# Substitutions in a nanobody against an ENTH domain-containing protein

Target, an ENTH domain-containing protein from Mesangiospermae: MRKQASSYLQDKYKTAKLALTDVTPAELLTEEATNNEPWGPDAKTMTKISEAAFDEEDYWRIVDVLHRRLRTLNQREWRQSYKALVLLEFLITHGPEETCDEFHCNINVIQEIGYMNHTDEKGFNWGACMKSKSERILELLNDKEKL

Starting nanobody, numbered sequentially along the chain: QVQLVESGGGLVQAGGSLRLSCAASGRTFSELPMGWFRQAPGKEREIVGAISWGGSRTYYADSVRGRVTISRDYAQNTVYLQMNSLKPEDTAVYYCAASEYIGGPPSKWEEYVEYWGQGTQVTVSS

Predicted structure:
């Protein structure tokens, strides 16, 4: 019921936003994938985003959202930072080849996210997961020769 | 707060070349997408081209495609506009622009530009 009610409100907002602005489905999916909900993103959603990233217009919109999520270090909405790393890793491995070049300028903020430490309402500490994801992304950026 | 200062404008013969520079200060340059706009007398300001945060993508308006190149130097916090094969219709004031949000593809950029330079005059004679 909680998940259904929250999802219903997000769906109404998404529908209204599409009707009133020039925001594309790929942009909205990327915002949804990097939201502050306790669940997601799933592989199906990330696959749609990675496929959309091959379109030039959608690429600009997707990376715009992702850059915004990465640079916004918010302790209250820390899930946005974590999900940004999850999606970034997926785009590096499944999206356009230039994704690494595009996000190499964010190495410092990716490291900062890896040092965030947050315990959720169920007592689980996410610091290890965030550090592990950060380190994985930094490894991917380093292993792709930047020459 | 970001400040943008253009340089490199001037008078050039048709067919010639100019390189415009935009030095950025006040914030880490590598975290912002950058662009060049121009405004000819009596005309609306229009995008010339843009470069993404990490430089993986560039955009060029059809009117200049093939004749201009945008590049960034992250160490110097500078973006460049190399213009070749200049035509009299390229005569305009050229503005450097930067924003934390671009709101979409570069064709939509102007509405979201947060930081403008003062402009540098480019005049192309026949």

All structures and binding effects described here are computed predictions, not measurements.

## Design 1

Would you expect Ser52Glu + Ile102Thr + Gly104Asp to destabilise the starting complex?

Result: Yes, it is predicted to be greatly destabilised, with no reliable binding pose. In the starting nanobody, Ser52 in CDR2 rests against target Trp60 and hydrogen-bonds to target Glu102. In CDR3, Ile102 lies against target Trp60 and Asp64, while Gly104 grazes target Arg61. Glutamate at 52 could repel target Glu102, though the three effects cannot be separated. The starting nanobody remains the current lead.

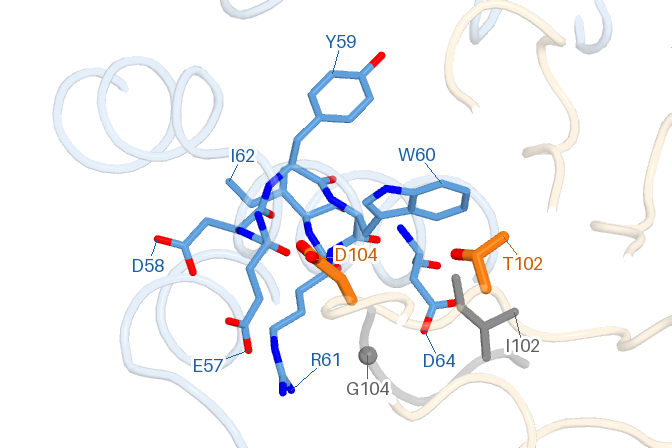
Gly104Asp and Ile102Thr laid onto the earlier pose near target Trp60, Arg61 and Asp64, with old side chains gray, new ones orange and target residues blue. Only one of the repeated predictions is pictured each time, with dashes for its possible hydrogen bonds; the text counts only contacts that most of the models share.

## Design 2

Evaluate Trp53Arg: better binder, worse binder, or equivalent?

Result: A much worse binder is predicted, with no dependable pose. The nanobody's Trp53, in CDR2, packs against target Trp60, Val63, Asp64 and His67, and its backbone hydrogen-bonds to target Glu102. Arginine might seem suited to the nearby acids, but it probably cannot replace the broad ring covering this helical surface.

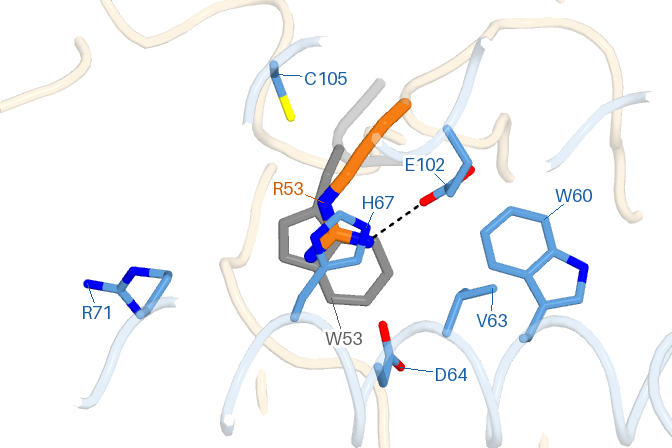
Trp53Arg with target Trp60, Val63, Asp64, His67 and Glu102.

## Design 3

How does binding shift, if at all, with Ser56Tyr?

Result: Predicted binding shifts downward. Ser56 in CDR2 hydrogen-bonds to target Tyr59 and Glu102, adds a backbone bond to the latter, and packs against target Glu98 and Glu102. Tyrosine keeps only the packing on Glu98. It too has a hydroxyl, but its ring probably holds that group too far out to make the same bonds.

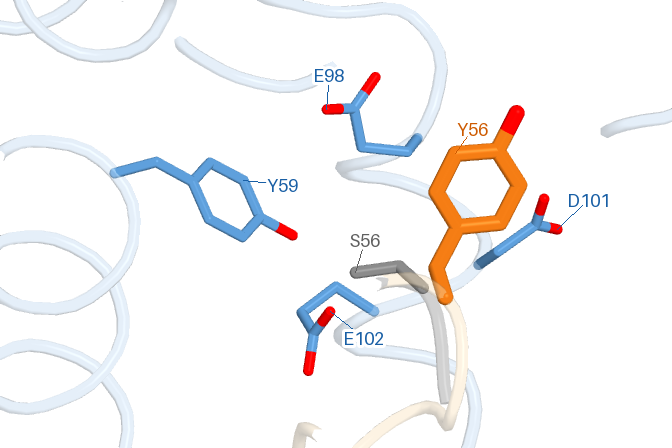
Ser56Tyr with target Tyr59, Glu98 and Glu102.

## Design 4

If Ser52Leu + Gly54Phe + Glu100Asp were the only difference from the current lead, would binding remain the same?

Result: No, it is predicted to fall sharply, leaving no credible pose. In the lead, Ser52 and the backbone of Gly54 both hydrogen-bond to target Glu102, and the backbone of Glu100, in CDR3, bonds to target Arg71. Two bulky hydrophobic groups may crowd target Glu102, but this design cannot assign blame to any one substitution.

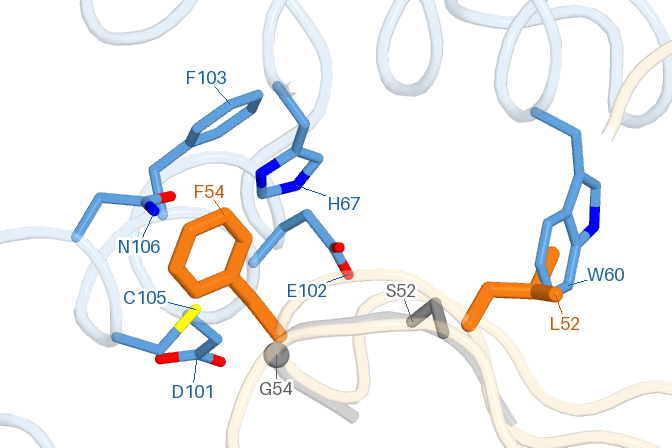
Gly54Phe and Ser52Leu laid onto the earlier pose near target Trp60, His67 and Glu102.

## Design 5

How does Ser56His + Gly103Glu + Lys108Arg stack up against the current lead on binding?

Result: Far behind it in the prediction, with no trustworthy pose. Histidine removes the Ser56 hydroxyl that serves target Tyr59 and Glu102. In the lead's CDR3, Gly103 only brushes target Arg61, and Lys108 forms a salt bridge with target Asp22. A ring at 56 may be costly here, as in design 3, though either CDR3 change could contribute.

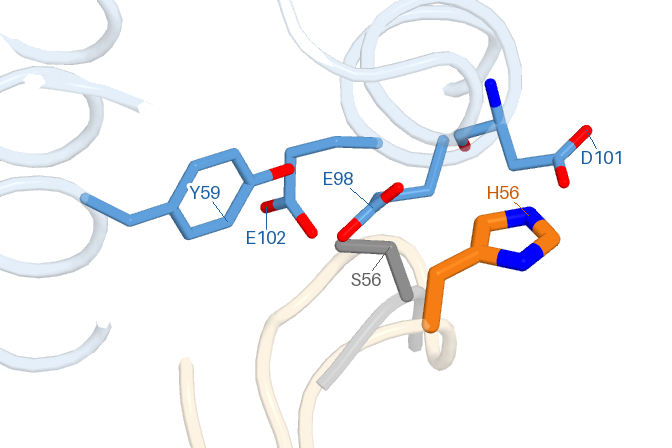
Ser56His laid onto the earlier pose near target Tyr59, Glu98 and Glu102.

## Design 6

Would you expect Ser52Lys to destabilise the binder–target complex?

Result: Yes, the complex is likely much less stable, and no convincing pose emerges. Lysine could in principle pair with target Glu102, the hydrogen-bond partner of Ser52. However, the serine also sits against target Trp60, suggesting a space too tight for a long side chain, even one of complementary charge.

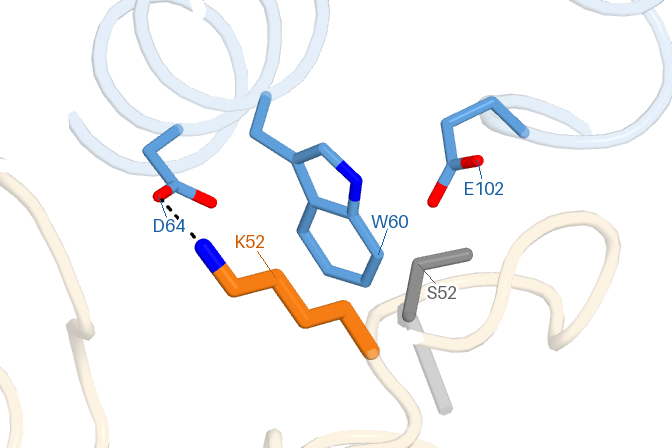
Ser52Lys with target Trp60, Asp64 and Glu102.

## Design 7

Evaluate Ser52Phe: better binder, worse binder, or equivalent?

Result: A far worse predicted binder, again without a reliable pose. Phenylalanine offers a ring to target Trp60 but cannot hydrogen-bond to target Glu102 through its side chain as serine does. All four replacements so far at nanobody position 52, alone or in combination, are larger than serine, which fits a need for a small polar residue.

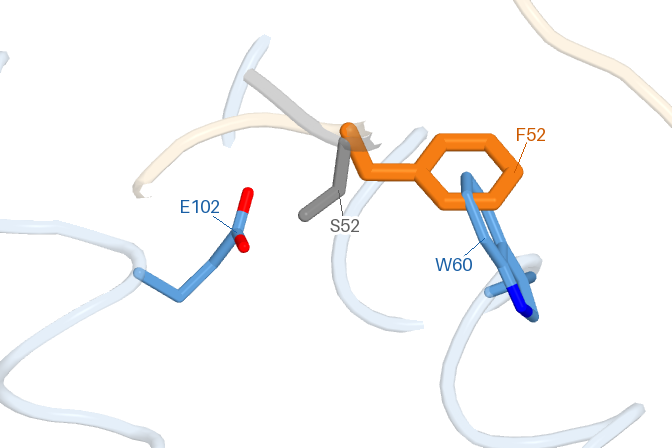
Ser52Phe laid onto the earlier pose near target Trp60 and Glu102.

## Design 8

Which way does binding move, if at all, with Tyr101Phe?

Result: Predicted binding moves upward, and this design becomes the current lead. Tyr101 in CDR3 makes only glancing contact with target Asp64 and Arg68, whereas phenylalanine packs against Asp64. Removing the hydroxyl may let the ring settle closer to the target helix without burying an unpaired polar group.

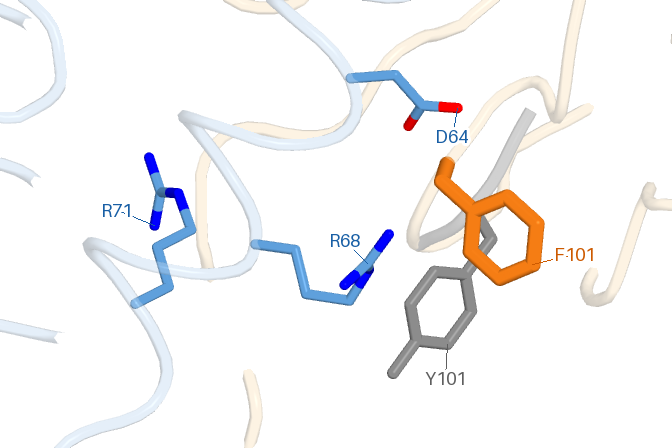
Tyr101Phe with target Asp64, Arg68 and Arg71.

## Design 9

If Arg57Lys were the only difference from the current lead, would binding remain the same?

Result: No, it is expected to decrease. Arg57 in CDR2 forms salt bridges with target Glu56 and Glu98 and packs against target Tyr59, Trp60 and Glu98. Lysine keeps the aromatic contacts and the Glu98 bridge but loses the bridge to Glu56. Arginine's broad guanidinium group seems better able to span two acids.

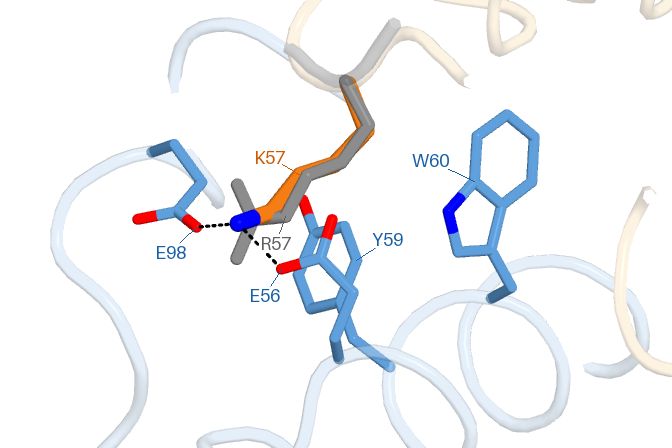
Arg57Lys with target Glu56, Tyr59, Trp60 and Glu98.

## Design 10

How does Tyr59Asp stack up against the current lead on binding?

Result: It is modelled far behind, with no dependable pose. The nanobody's Tyr59, in CDR2, makes only light contact with target Trp60, too little to explain such a loss. The ring may support the loop, or aspartate may be unwelcome near an acidic target surface.

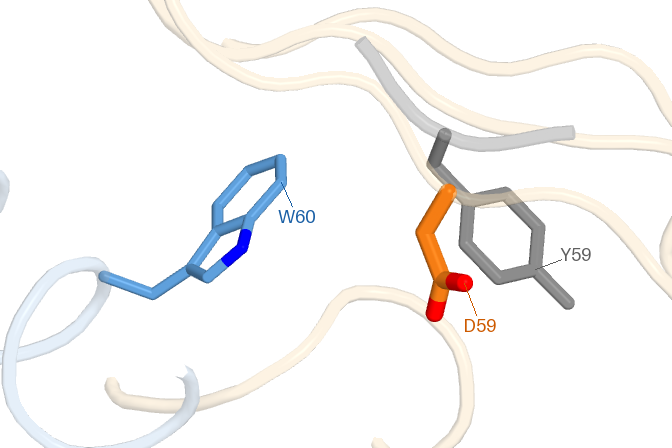
The nanobody's Tyr59Asp substitution with target Trp60.

## Design 11

Would you expect Ile51Tyr to destabilise the complex?

Result: Yes, strong destabilisation is predicted. Both residues at this CDR2 position merely skim target Trp60. Elsewhere, the nanobody's Pro105 gains packing on target Arg61, and its Lys108 on target Asp22, so the contacts do not explain the drop. Position 51 usually faces into a nanobody's core, where tyrosine might disturb the loop's footing.

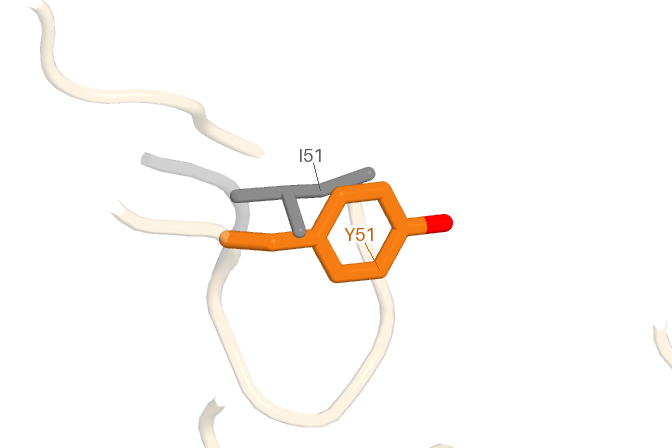
Ile51Tyr, with no target residue close enough to be drawn.

## Design 12

Evaluate Gly54Ser: better binder, worse binder, or equivalent?

Result: A much worse binder by prediction, with no credible pose. Gly54 hydrogen-bonds to target Glu102 through its backbone, which serine could in principle also do. That so small an addition is this costly suggests either no room for a side chain or a backbone turn that favors glycine.

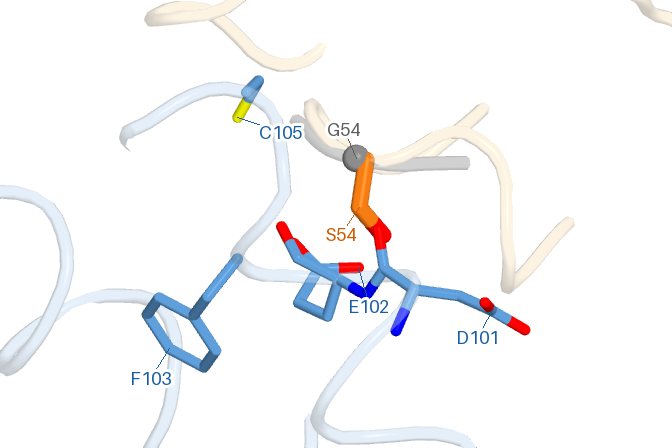
Gly54Ser laid onto the earlier pose near target Asp101, Glu102, Phe103 and Cys105.

## Design 13

How does binding shift, if at all, with Ser30Thr + Glu31Asp + Gly55Asn?

Result: Predicted binding shifts upward, and all three substitutions pass into the current lead. In CDR1, position 30 has no lasting target contact before or after. Asp31 keeps the packing of Glu31 on target Cys105 and adds a backbone hydrogen bond to target Arg71. In CDR2, Asn55 only brushes target Glu102, as glycine does.

Elsewhere, the nanobody's Trp53, Tyr59 and Phe101 gain packing on target Glu102, Trp60 and His67 respectively, while Ser56 loses its backbone bond to Glu102. The loops may sit more snugly overall, but no single substitution can be credited.

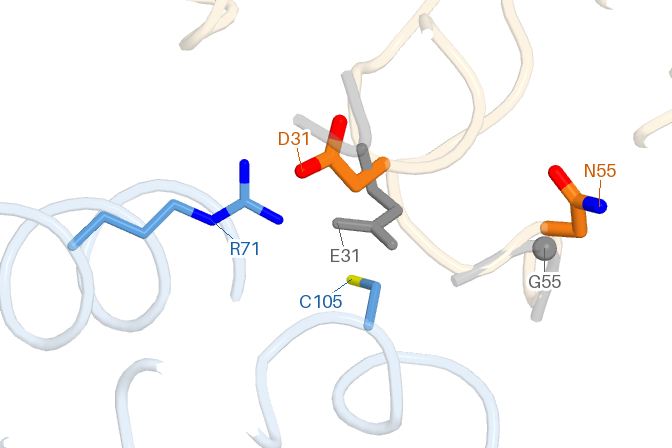
Glu31Asp and Gly55Asn with target Arg71 and Cys105.

## Design 14

If Phe101Tyr + Ile102Leu + Lys108Gly were the only difference from the current lead, would binding remain the same?

Result: No, a steep decrease is predicted, with no trustworthy pose. In the lead, Phe101 now lies against target His67 and Arg68. Ile102 packs on target Trp60 and makes a backbone bond to target Asp64, while Lys108 only grazes target Asp22. Restoring tyrosine reverses the favorable change of design 8, but the other two substitutions may also unsettle CDR3.

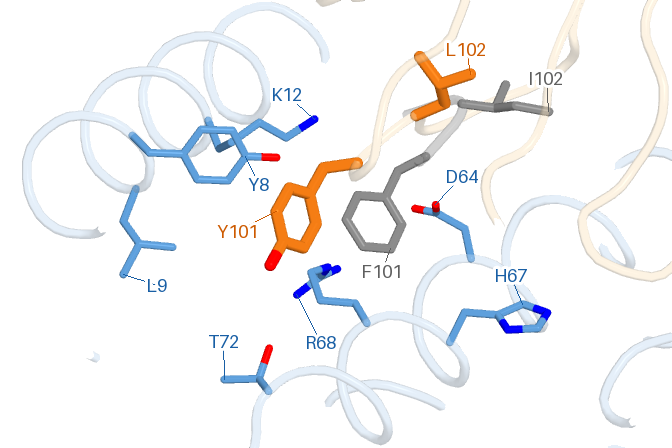
Phe101Tyr and Ile102Leu with target Asp64, His67 and Arg68.

## Design 15

How does Asn55Lys stack up against the current lead on binding?

Result: Far behind it, according to the prediction. Like asparagine, lysine scarcely reaches target Glu102, and it forms no salt bridge. The nanobody's Asp31, Tyr59 and Phe101 lose their packing on target Cys105, Trp60 and His67 respectively. The effect looks indirect: glycine and asparagine both suit tight turns, and lysine may reshape this one.

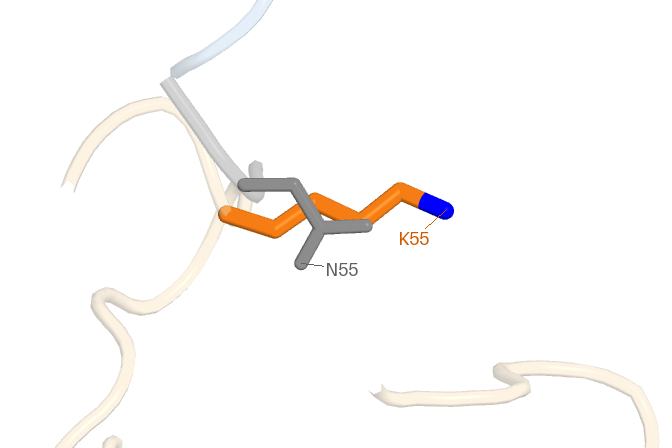
Asn55Lys, with no target residue near enough to be drawn.

## Design 16

Would you expect Gly54Phe to destabilise the complex?

Result: Yes, the complex is likely severely destabilised, and no convincing pose is found. This substitution, part of design 4, now appears alone. Gly54 holds its backbone within hydrogen-bonding distance of target Glu102, and the poor showing of both serine and phenylalanine suggests that this approach leaves little tolerance for a side chain.

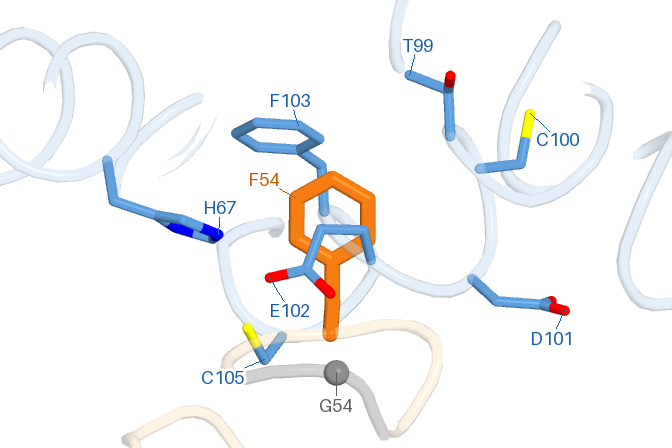
Gly54Phe laid onto the earlier pose near target His67, Asp101, Glu102 and Cys105.

## Design 17

Evaluate Ile102Pro: better binder, worse binder, or equivalent?

Result: A better predicted binder, which becomes the current lead. Proline gives up isoleucine's packing on target Trp60 and its backbone bond to target Asp64, keeping only a light touch on Asp64. Meanwhile, the nanobody's Trp109 gains packing on Trp60. Proline restricts the backbone, so it may hold CDR3 in a shape that serves its neighbours better.

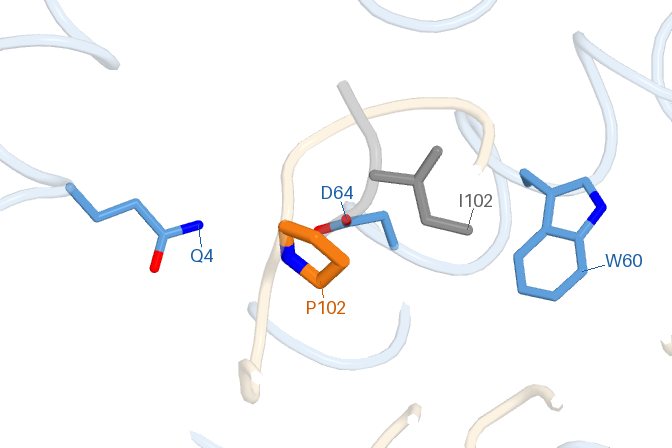
Ile102Pro with target Gln4, Trp60 and Asp64.

## Design 18

Which way does binding move, if at all, with Trp53Tyr?

Result: Predicted binding moves sharply downward. Tyrosine keeps the backbone bond to target Glu102 and the packing on target Asp64 and His67, and adds a hydrogen bond to Asp64 and contact with target Arg71. However, it loses tryptophan's packing on target Trp60, Val63 and Glu102.

The nanobody's Glu100 also loses its salt bridge to target Arg71, although its Lys108 gains packing on target Asp22. As with arginine at 53, added polarity apparently cannot make up for the missing double ring.

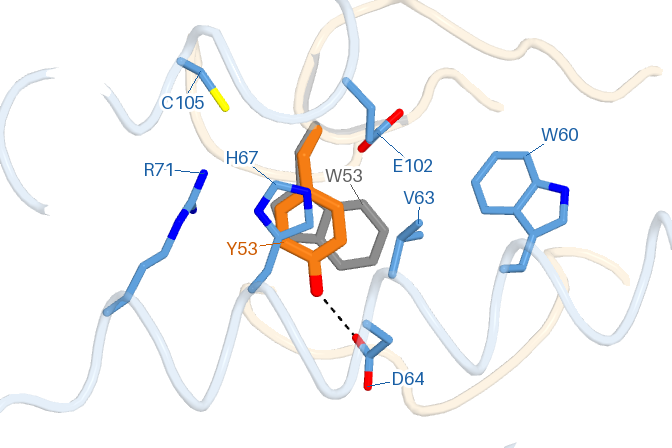
Trp53Tyr with target Trp60, Val63, Asp64, His67, Arg71 and Glu102.

## What this target wants from a binder

The best overall is design 17, which carries Ser30Thr + Glu31Asp + Gly55Asn + Tyr101Phe + Ile102Pro. It is predicted to bind far better than the starting nanobody, and its interface is modelled with confidence.

Final sequence: QVQLVESGGGLVQAGGSLRLSCAASGRTFTDLPMGWFRQAPGKEREIVGAISWGNSRTYYADSVRGRVTISRDYAQNTVYLQMNSLKPEDTAVYYCAASEFPGGPPSKWEEYVEYWGQGTQVTVSS

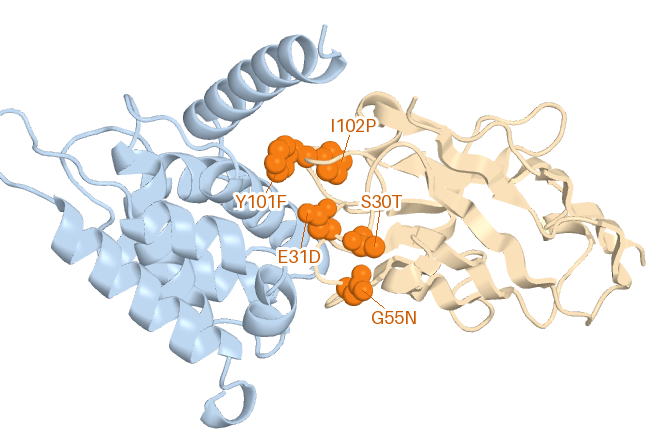
The whole final complex, with the target pale blue, the nanobody pale orange and side chains that differ from the start as orange spheres.

The predictions favor a CDR2 fitted closely around target Trp60 and Glu102. That means small hydroxyl side chains at nanobody positions 52 and 56, glycine at 54, and tryptophan at 53 to cover the helix from target Trp60 to His67. Arginine is preferred to lysine at 57, where it lies against target Tyr59 and Trp60 and pairs with target Glu98.

In CDR3, they favor phenylalanine at 101, against target His67, Arg68 and Arg71, and proline at 102. In the final model, the nanobody's Pro106 and Trp109 pack on target Trp60, its Pro105 rests on target Glu57 and Arg61, and the backbone of Gly103 bonds to target Asp64. Target Arg71 is held by a salt bridge from Glu100 and a backbone bond from Asp31, the latter residue favored only together with Thr30 and Asn55. The nanobody's Lys108 ends up near target Arg61, a possible source of repulsion.

The predictions argue against added bulk at nanobody positions 52, 54 and 56, against replacing Trp53, and against adding positive charge simply because the target is acidic. They also favor keeping the nanobody's Ile51, Asn55 and Tyr59, where substitutions bring large predicted losses despite little direct contact with the target.